Scientist: The surface this minibinder covers is a mostly helical patch near the N-terminus of UidR, an HTH-type transcriptional regulator from Escherichia coli.

The target sequence is: MMDNMQTEAQPTRTRILNAAREIFSENGFHSASMKAICKSCAISPGTLYHHFISKEALIQAIILQDQERALARFREPIEGIHFVDYMVESIVSLTHEAFGQRALVVEIMAEGMRNPQVAAMLKNKHMTITEFVAQRMRDAQQKGEISPDINTAMTSRLLLDLTYGVLADIEAEDLAREASFAQGLRAMIGGILTAS

The starting binder is: SREFLKKLYDRVRSVLQSAIDKGNISEDDKKLARDVLKEIEEFLDDPDNDDDDLVFDIVEKAMDFLRKNDDDDDDN

The predicted pose of the binder on its target:
């Protein structure tokens, strides 16, 4: 069947991205090389360049993967859980991400401070995520779960900034073991969003 | 790698010819493109060549040329 041959092409691109994530998270973006990624995947340079022409193309694909993971939580209406609880759960889940992957997110943000191409990629990611979160906030306003007076555009941006603070916390695993972390986060977010 | 380099060769040659026809190319960039084309030809002429470091070097030069001279601004 011709279909089986096309299915094998998907694993190659995914294998390259997974290797790139690991190498970038372990060595940093600047220290990593296309050659190291080739070697990790046991592929030729021609095969690598067929999928990704540069380290920047790999970073763009990583940014899009991270964006899609975030969007998956907010693309559909939130049901069965209060919006505040959903946001707390979403943020707490970030403390369970492997240290290297959290560090990679921070390293890409730092690269965006000095690389305009990466800055543009991050701007698009942030705009997209905050638009979806703002829509979920408007849904919650309609249901009476949060205050109708909340500026959803600005607040969604501030919630995104809070998630970056959690991702960058080198002690996140210790915080995850403390019940008071989730309780404090709920008090803070709930207090802001439901204030009367 | 050999099939990728053949495609890269064709793309560099096409972009070079288009830039020459339009008169929009420096002598330095013509030399860069011709050097890249020659390096690819020499690599492909040796069927036993498996020097991956050379491939990375060729691709870097080719992308530098293509970034500067590929007709990518017409849609702005």

Colleague: None of these binders has been made or assayed; structures and outcomes alike are computed. The starting design has no reliable placement on the target, so its contacts are unknown.

Scientist: The first trial changes the binder's K to E at position 6 in helix 1, plus M to Q at 63 and R to S at 67 in helix 3. Would it bind better or worse?

Colleague: Neither; predicted binding is about the same. Placement stays uncertain, and the start remains the current lead.

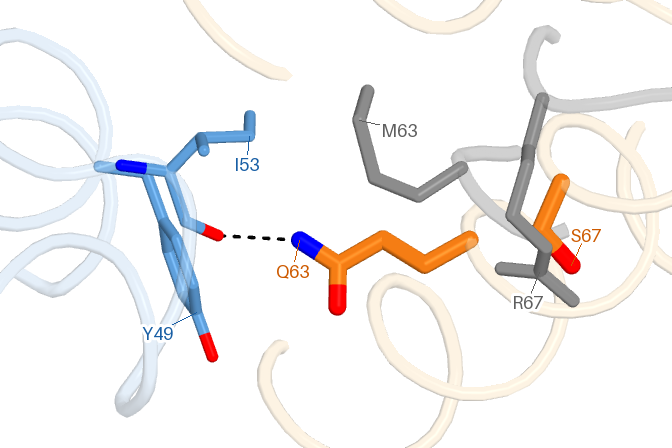
M to Q at 63 and R to S at 67 with target Y49 and I53, showing old side chains gray, new ones orange and target residues blue. Dashes in these pictures mark polar contacts in a single prediction; the description keeps to bonds found in a majority of the models.

Scientist: Are V to F at position 59 and M to W at 63, both in helix 3, tolerated without losing affinity?

Colleague: Probably not, by the prediction. Without a dependable pose, I cannot say whether the added bulk matters.

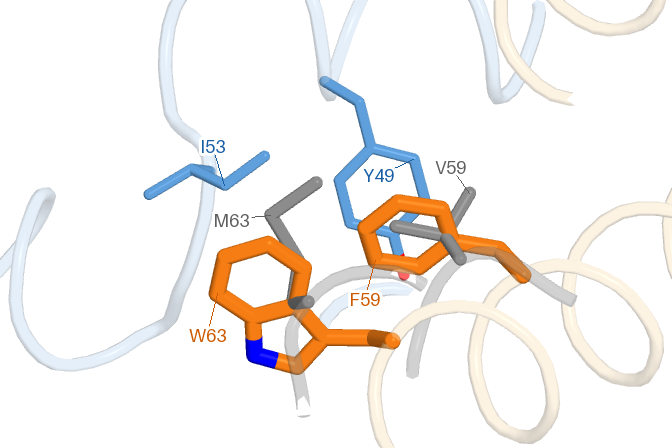
V to F at 59 and M to W at 63, with target Y49 and I53.

Scientist: How do S to H at position 1 in the opening loop, F to L at 4 in helix 1 and D to V at 52 in helix 3 affect the bound state?

Colleague: It is predicted to be destabilised, with no trustworthy contacts to explain why.

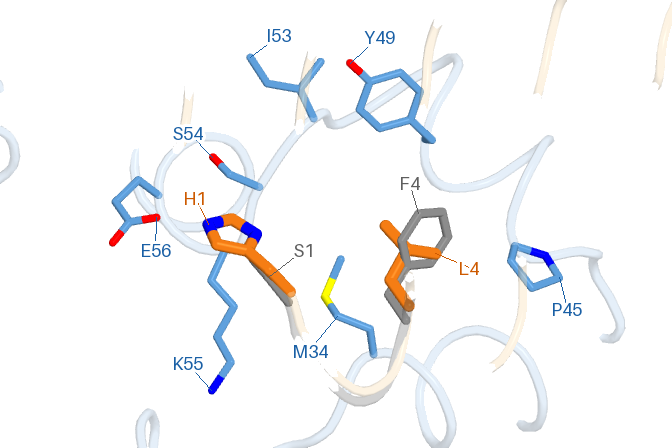
F to L at 4 and S to H at 1, overlaid, with target Y49 and I53.

Scientist: Take S to M at position 1 with K to A at 68 in helix 3. Does binding drop?

Colleague: Yes, computed binding drops, and the binder's placement is still unresolved.

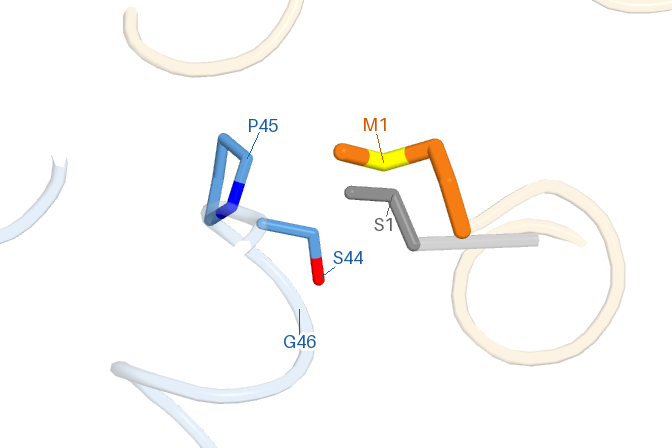
S to M at 1, with target S44, P45 and G46.

Scientist: What do D to K at position 53 and F to V at 56, both in helix 3, do to binding strength?

Colleague: Predicted strength decreases. A charge reverses and a ring disappears together, so neither can be singled out.

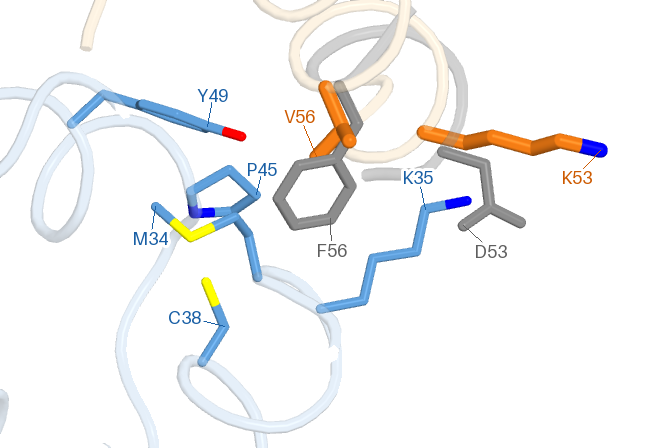
F to V at 56 and D to K at 53, with target K35, P45 and Y49.

Scientist: Is binding enhanced by S to L at position 1, D to I at 52 and V to W at 59?

Colleague: No, it is predicted to diminish. These bulky hydrophobic side chains yield no settled pose.

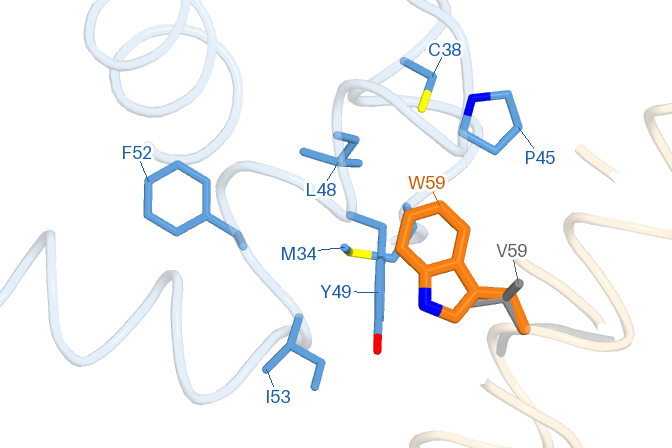
V to W at 59, overlaid, with target Y49, F52 and I53.

Scientist: Would E to K at position 42 in helix 2, V to M at 59 and D to G at 71 in the tail bind better or worse?

Colleague: Worse than the current lead, the prediction says, without revealing a structural cause.

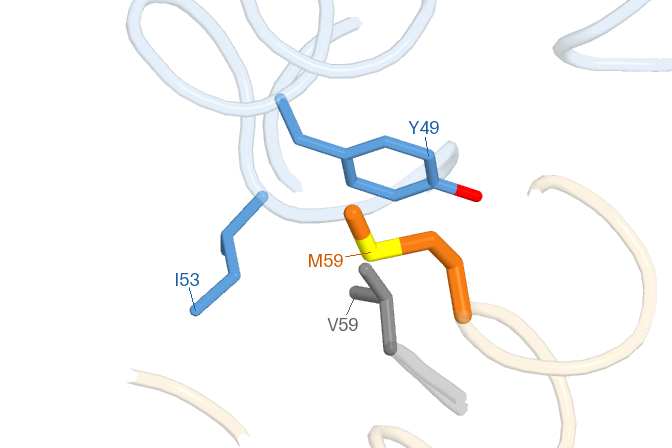
V to M at 59, with target Y49 and I53.

Scientist: Are F to L at position 4, D to V at 52 and, also in helix 3, V to T at 55 tolerated?

Colleague: No, predicted affinity is lost, and the contacts remain unknown.

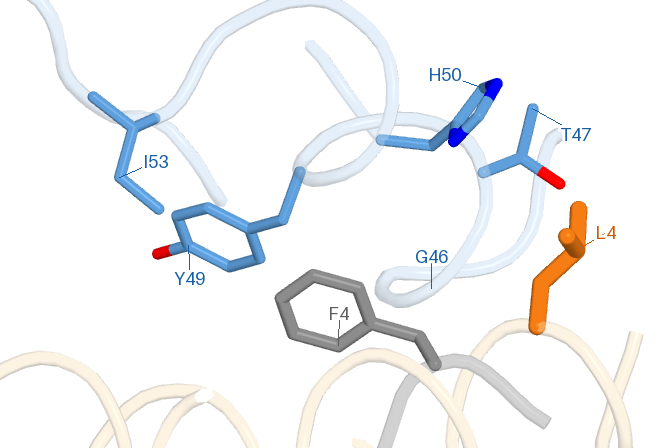
F to L at 4, with target G46, Y49 and H50.

Scientist: How would you characterise the bound state after F to S at position 56 and V to L at 59?

Colleague: It is modelled as less stable, again with no pose firm enough to interpret.

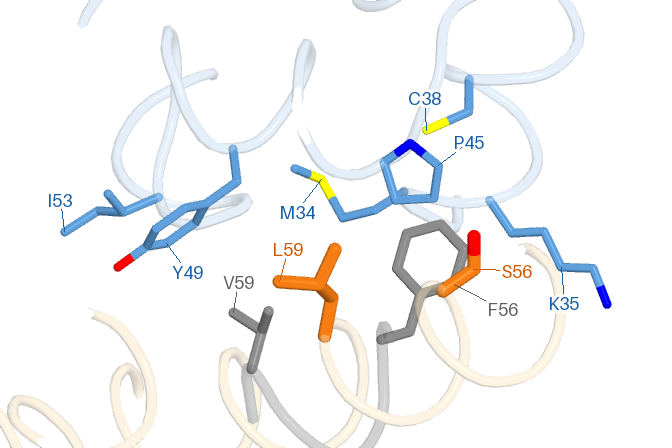
F to S at 56 and V to L at 59, with target M34, Y49 and I53.

Scientist: Does binding drop with D to R at position 52 and F to L at 56?

Colleague: Yes, it is expected to, for no visible reason. None of the changes so far carries forward.

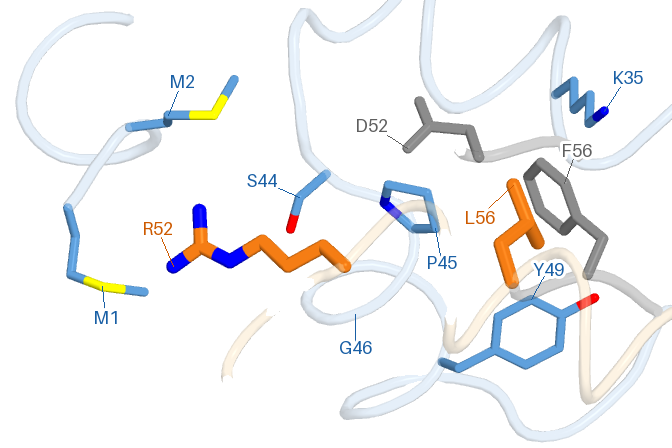
F to L at 56 and D to R at 52, with target K35, P45 and Y49.

Scientist: How does binding strength respond to S to D at position 1, V to M at 59 and D to Y at 72 in the tail?

Colleague: Predicted strength increases greatly, and this becomes the current lead, with a well-defined pose. Binder D1 touches and hydrogen-bonds to target S44, while binder M59 rests against target Y49 and I53. Binder Y72 makes no lasting contact.

Aspartate plausibly suits a serine partner, and flexible methionine a hydrophobic patch. But no change is isolated, and M59 also appears in an earlier losing combination.

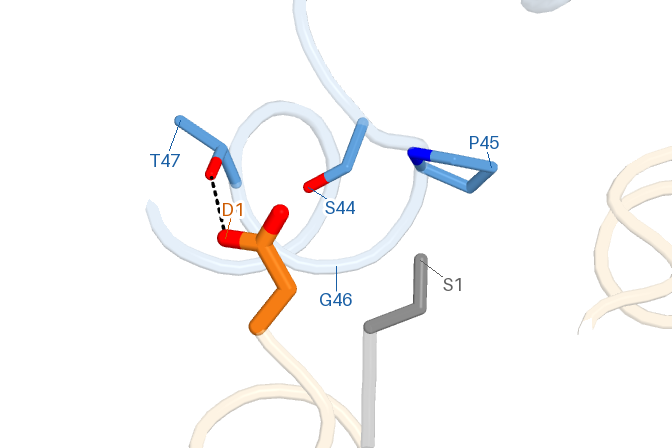
S to D at 1, with target S44, P45, G46 and T47.

Scientist: Next come D to Y at position 1, F to E at 56 and R to N at 67. What do the old residues touch, and is binding enhanced?

Colleague: Binder D1 bonds to target S44, binder F56 nestles among target M34, K35, C38, P45 and Y49, and binder R67 forms a salt bridge with target E56. Predicted binding is greatly diminished, and the pose becomes unreliable. Burying a charge in that largely nonpolar pocket is probably costly, though either other change could contribute.

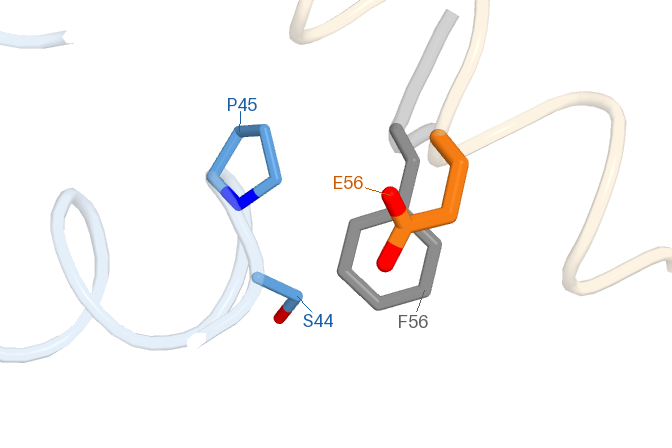
F to E at 56, overlaid, with target S44 and P45.

Scientist: Would F to Y at position 56, M to F at 59 and D to Q at 73 bind better or worse?

Colleague: Binder F56 occupies that pocket, binder M59 covers target Y49 and I53, and the tail's D73 has no regular partner. The variant is predicted to bind far worse, with no clear placement. Perhaps these sites cannot accommodate an added hydroxyl or a rigid ring.

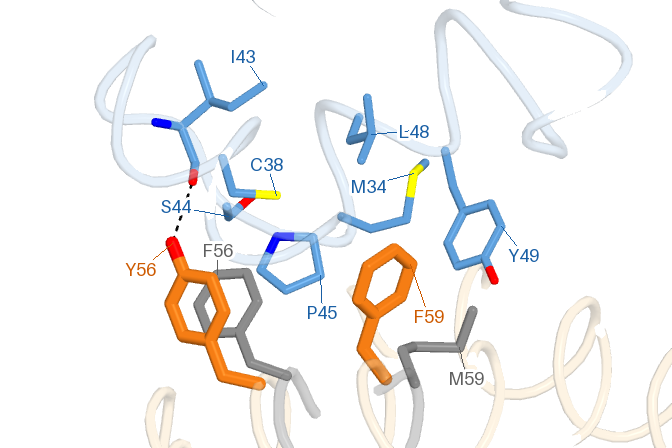
F to Y at 56 and M to F at 59, overlaid, with target M34, C38 and Y49.

Scientist: Are F to Y at position 4, V to Y at 55 and R to I at 67 tolerated?

Colleague: Binder F4 touches target G46 and H50, binder V55 meets target P45 and Y49, and binder R67 pairs with target E56. Predicted affinity falls sharply, and the pose is uncertain. Isoleucine cannot keep the salt bridge, and tyrosine may crowd position 55.

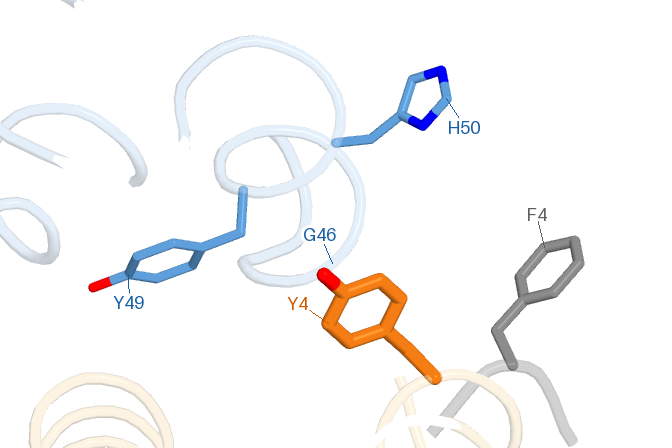
F to Y at 4, overlaid, with target G46, Y49 and H50.

Scientist: What happens to the bound state with D to Q at position 53, V to M at 55 and M to S at 63?

Colleague: Beforehand, binder D53 forms a salt bridge with target K35, binder V55 touches target P45 and Y49, and binder M63 lies against target I53 and S54. The modelled complex is destabilised.

Binder Q53 now only hydrogen-bonds to target K35, binder M55 keeps just target P45, and binder S63 bonds to target I53's backbone. Contacts also rearrange at the binder's N-terminal end. Lost charge pairing and packing may outweigh the new bonds.

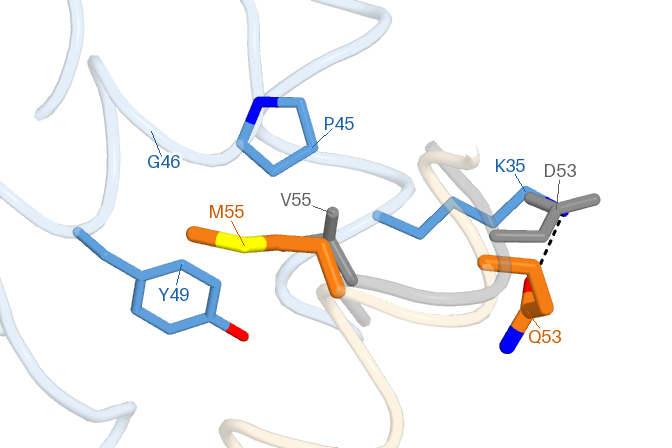
V to M at 55 and D to Q at 53, with target K35, P45 and Y49.

Scientist: Consider N to L at position 49, a loop site without steady contact, and M to N at 63, which touches target I53 and S54. Does binding drop?

Colleague: Yes, slightly, in the prediction, so the current lead stands. Binder L49 stays unengaged, and binder N63 hydrogen-bonds to target I53's backbone. The pose shifts: among other rearrangements, binder F4 trades target H50 for Y49 and I53, and binder L8 leaves target Y49. That movement may offset the new bond.

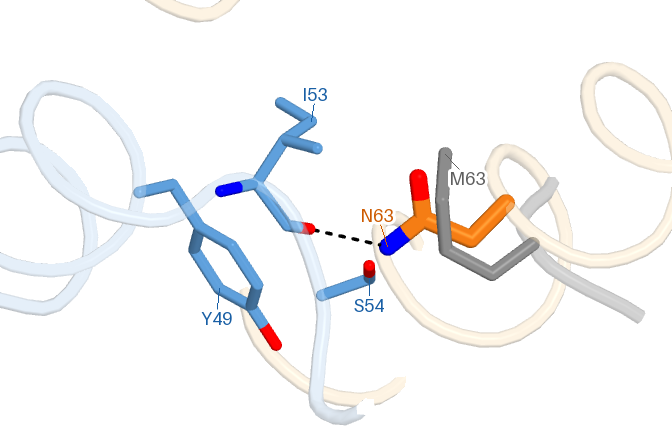
M to N at 63, with target Y49, I53 and S54.

Scientist: In helix 1, binder F4 touches target G46 and H50, and binder L8 touches target Y49. What do F to K at position 4 and L to I at 8 do to binding strength?

Colleague: Computed strength increases, and both changes enter the current lead. Binder K4 still touches target G46 and hydrogen-bonds to target T47. Binder I8 reaches target G46 and Y49, and binder D1 gains a bond to target G46's backbone. Lysine may fit because it offers both a nonpolar stem and a polar tip, though isoleucine could share the credit.

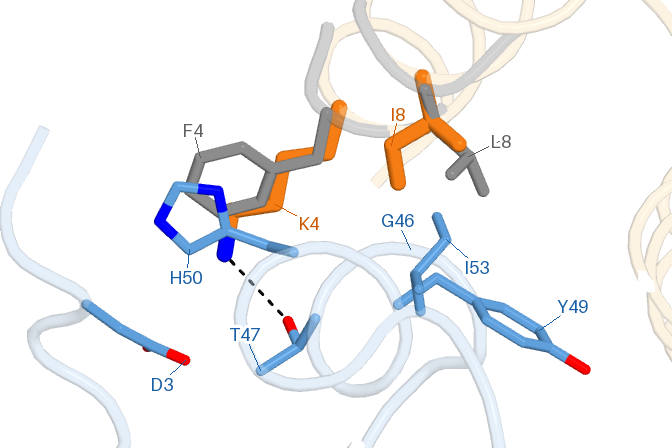
F to K at 4 and L to I at 8, with target G46, T47 and Y49.

Scientist: Is binding enhanced by Y to F at position 9 in helix 1, I to V at 25 in a loop and M to N at 63?

Colleague: Of the old residues, only binder M63 has steady partners, target I53 and S54. Predicted binding is enhanced, making this the current lead. Binder N63 bonds to target I53's backbone while touching target S54. Binder F9 and V25 stay unengaged, and binder V55 loses target Y49.

N63 also appears in a slightly losing trial, without that contact to target S54. The retained packing or indirect effects of the other changes may explain the difference.

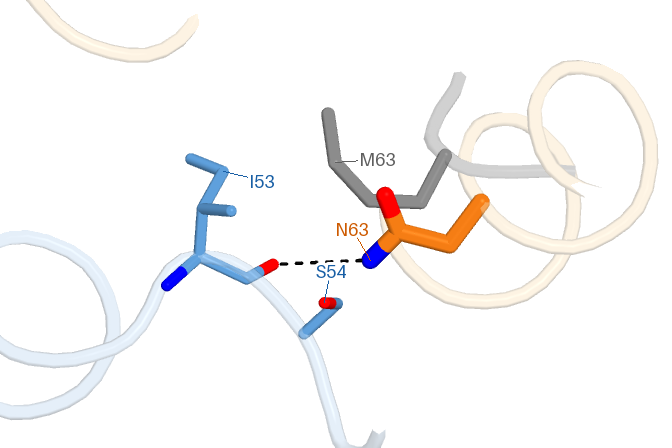
M to N at 63, with target I53 and S54.

Scientist: Which design is best overall?

Colleague: That one, predicted to bind far better than the start. It carries the new residues D1, K4, I8, F9, V25, M59, N63 and Y72.

Its sequence is: DREKLKKIFDRVRSVLQSAIDKGNVSEDDKKLARDVLKEIEEFLDDPDNDDDDLVFDIMEKANDFLRKNDDYDDDN

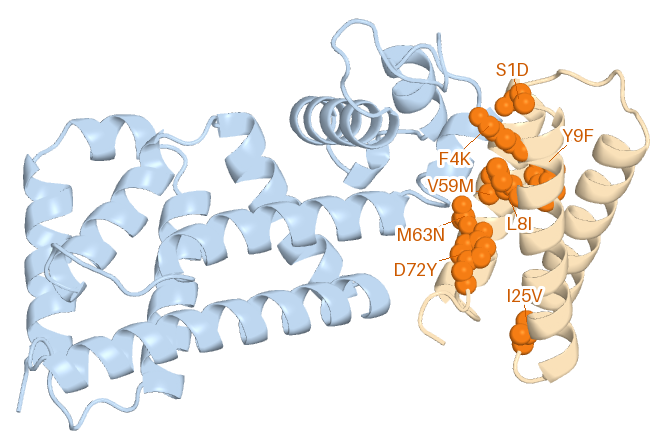
The whole final complex, with the target pale blue, the binder pale orange and side chains that differ from the start as orange spheres.

Scientist: What does this target want from a binder?

Colleague: The predictions favor a hydrophobic centre on helix 3: phenylalanine at 56 among target M34, K35, C38, P45 and Y49, compact valine at 55 against target P45, and methionine at 59 over target Y49 and I53. Around it, they favor an acid at 53 for target K35, arginine at 67 for target E56 and, depending on context, asparagine at 63 for target I53's backbone. Binder D52 and Y72 add packing against target P45 and I53, respectively.

At the binder's N-terminal end, they favor hydrogen-bonding side chains at 1 and 4 for target S44, G46 and T47, with aliphatic ones at 5 and 8 over target G46. They disfavor combinations that replace binder F56, put aromatic rings at 55 or 59, or remove either salt bridge. Every trial combines changes, so each single-position preference remains an inference.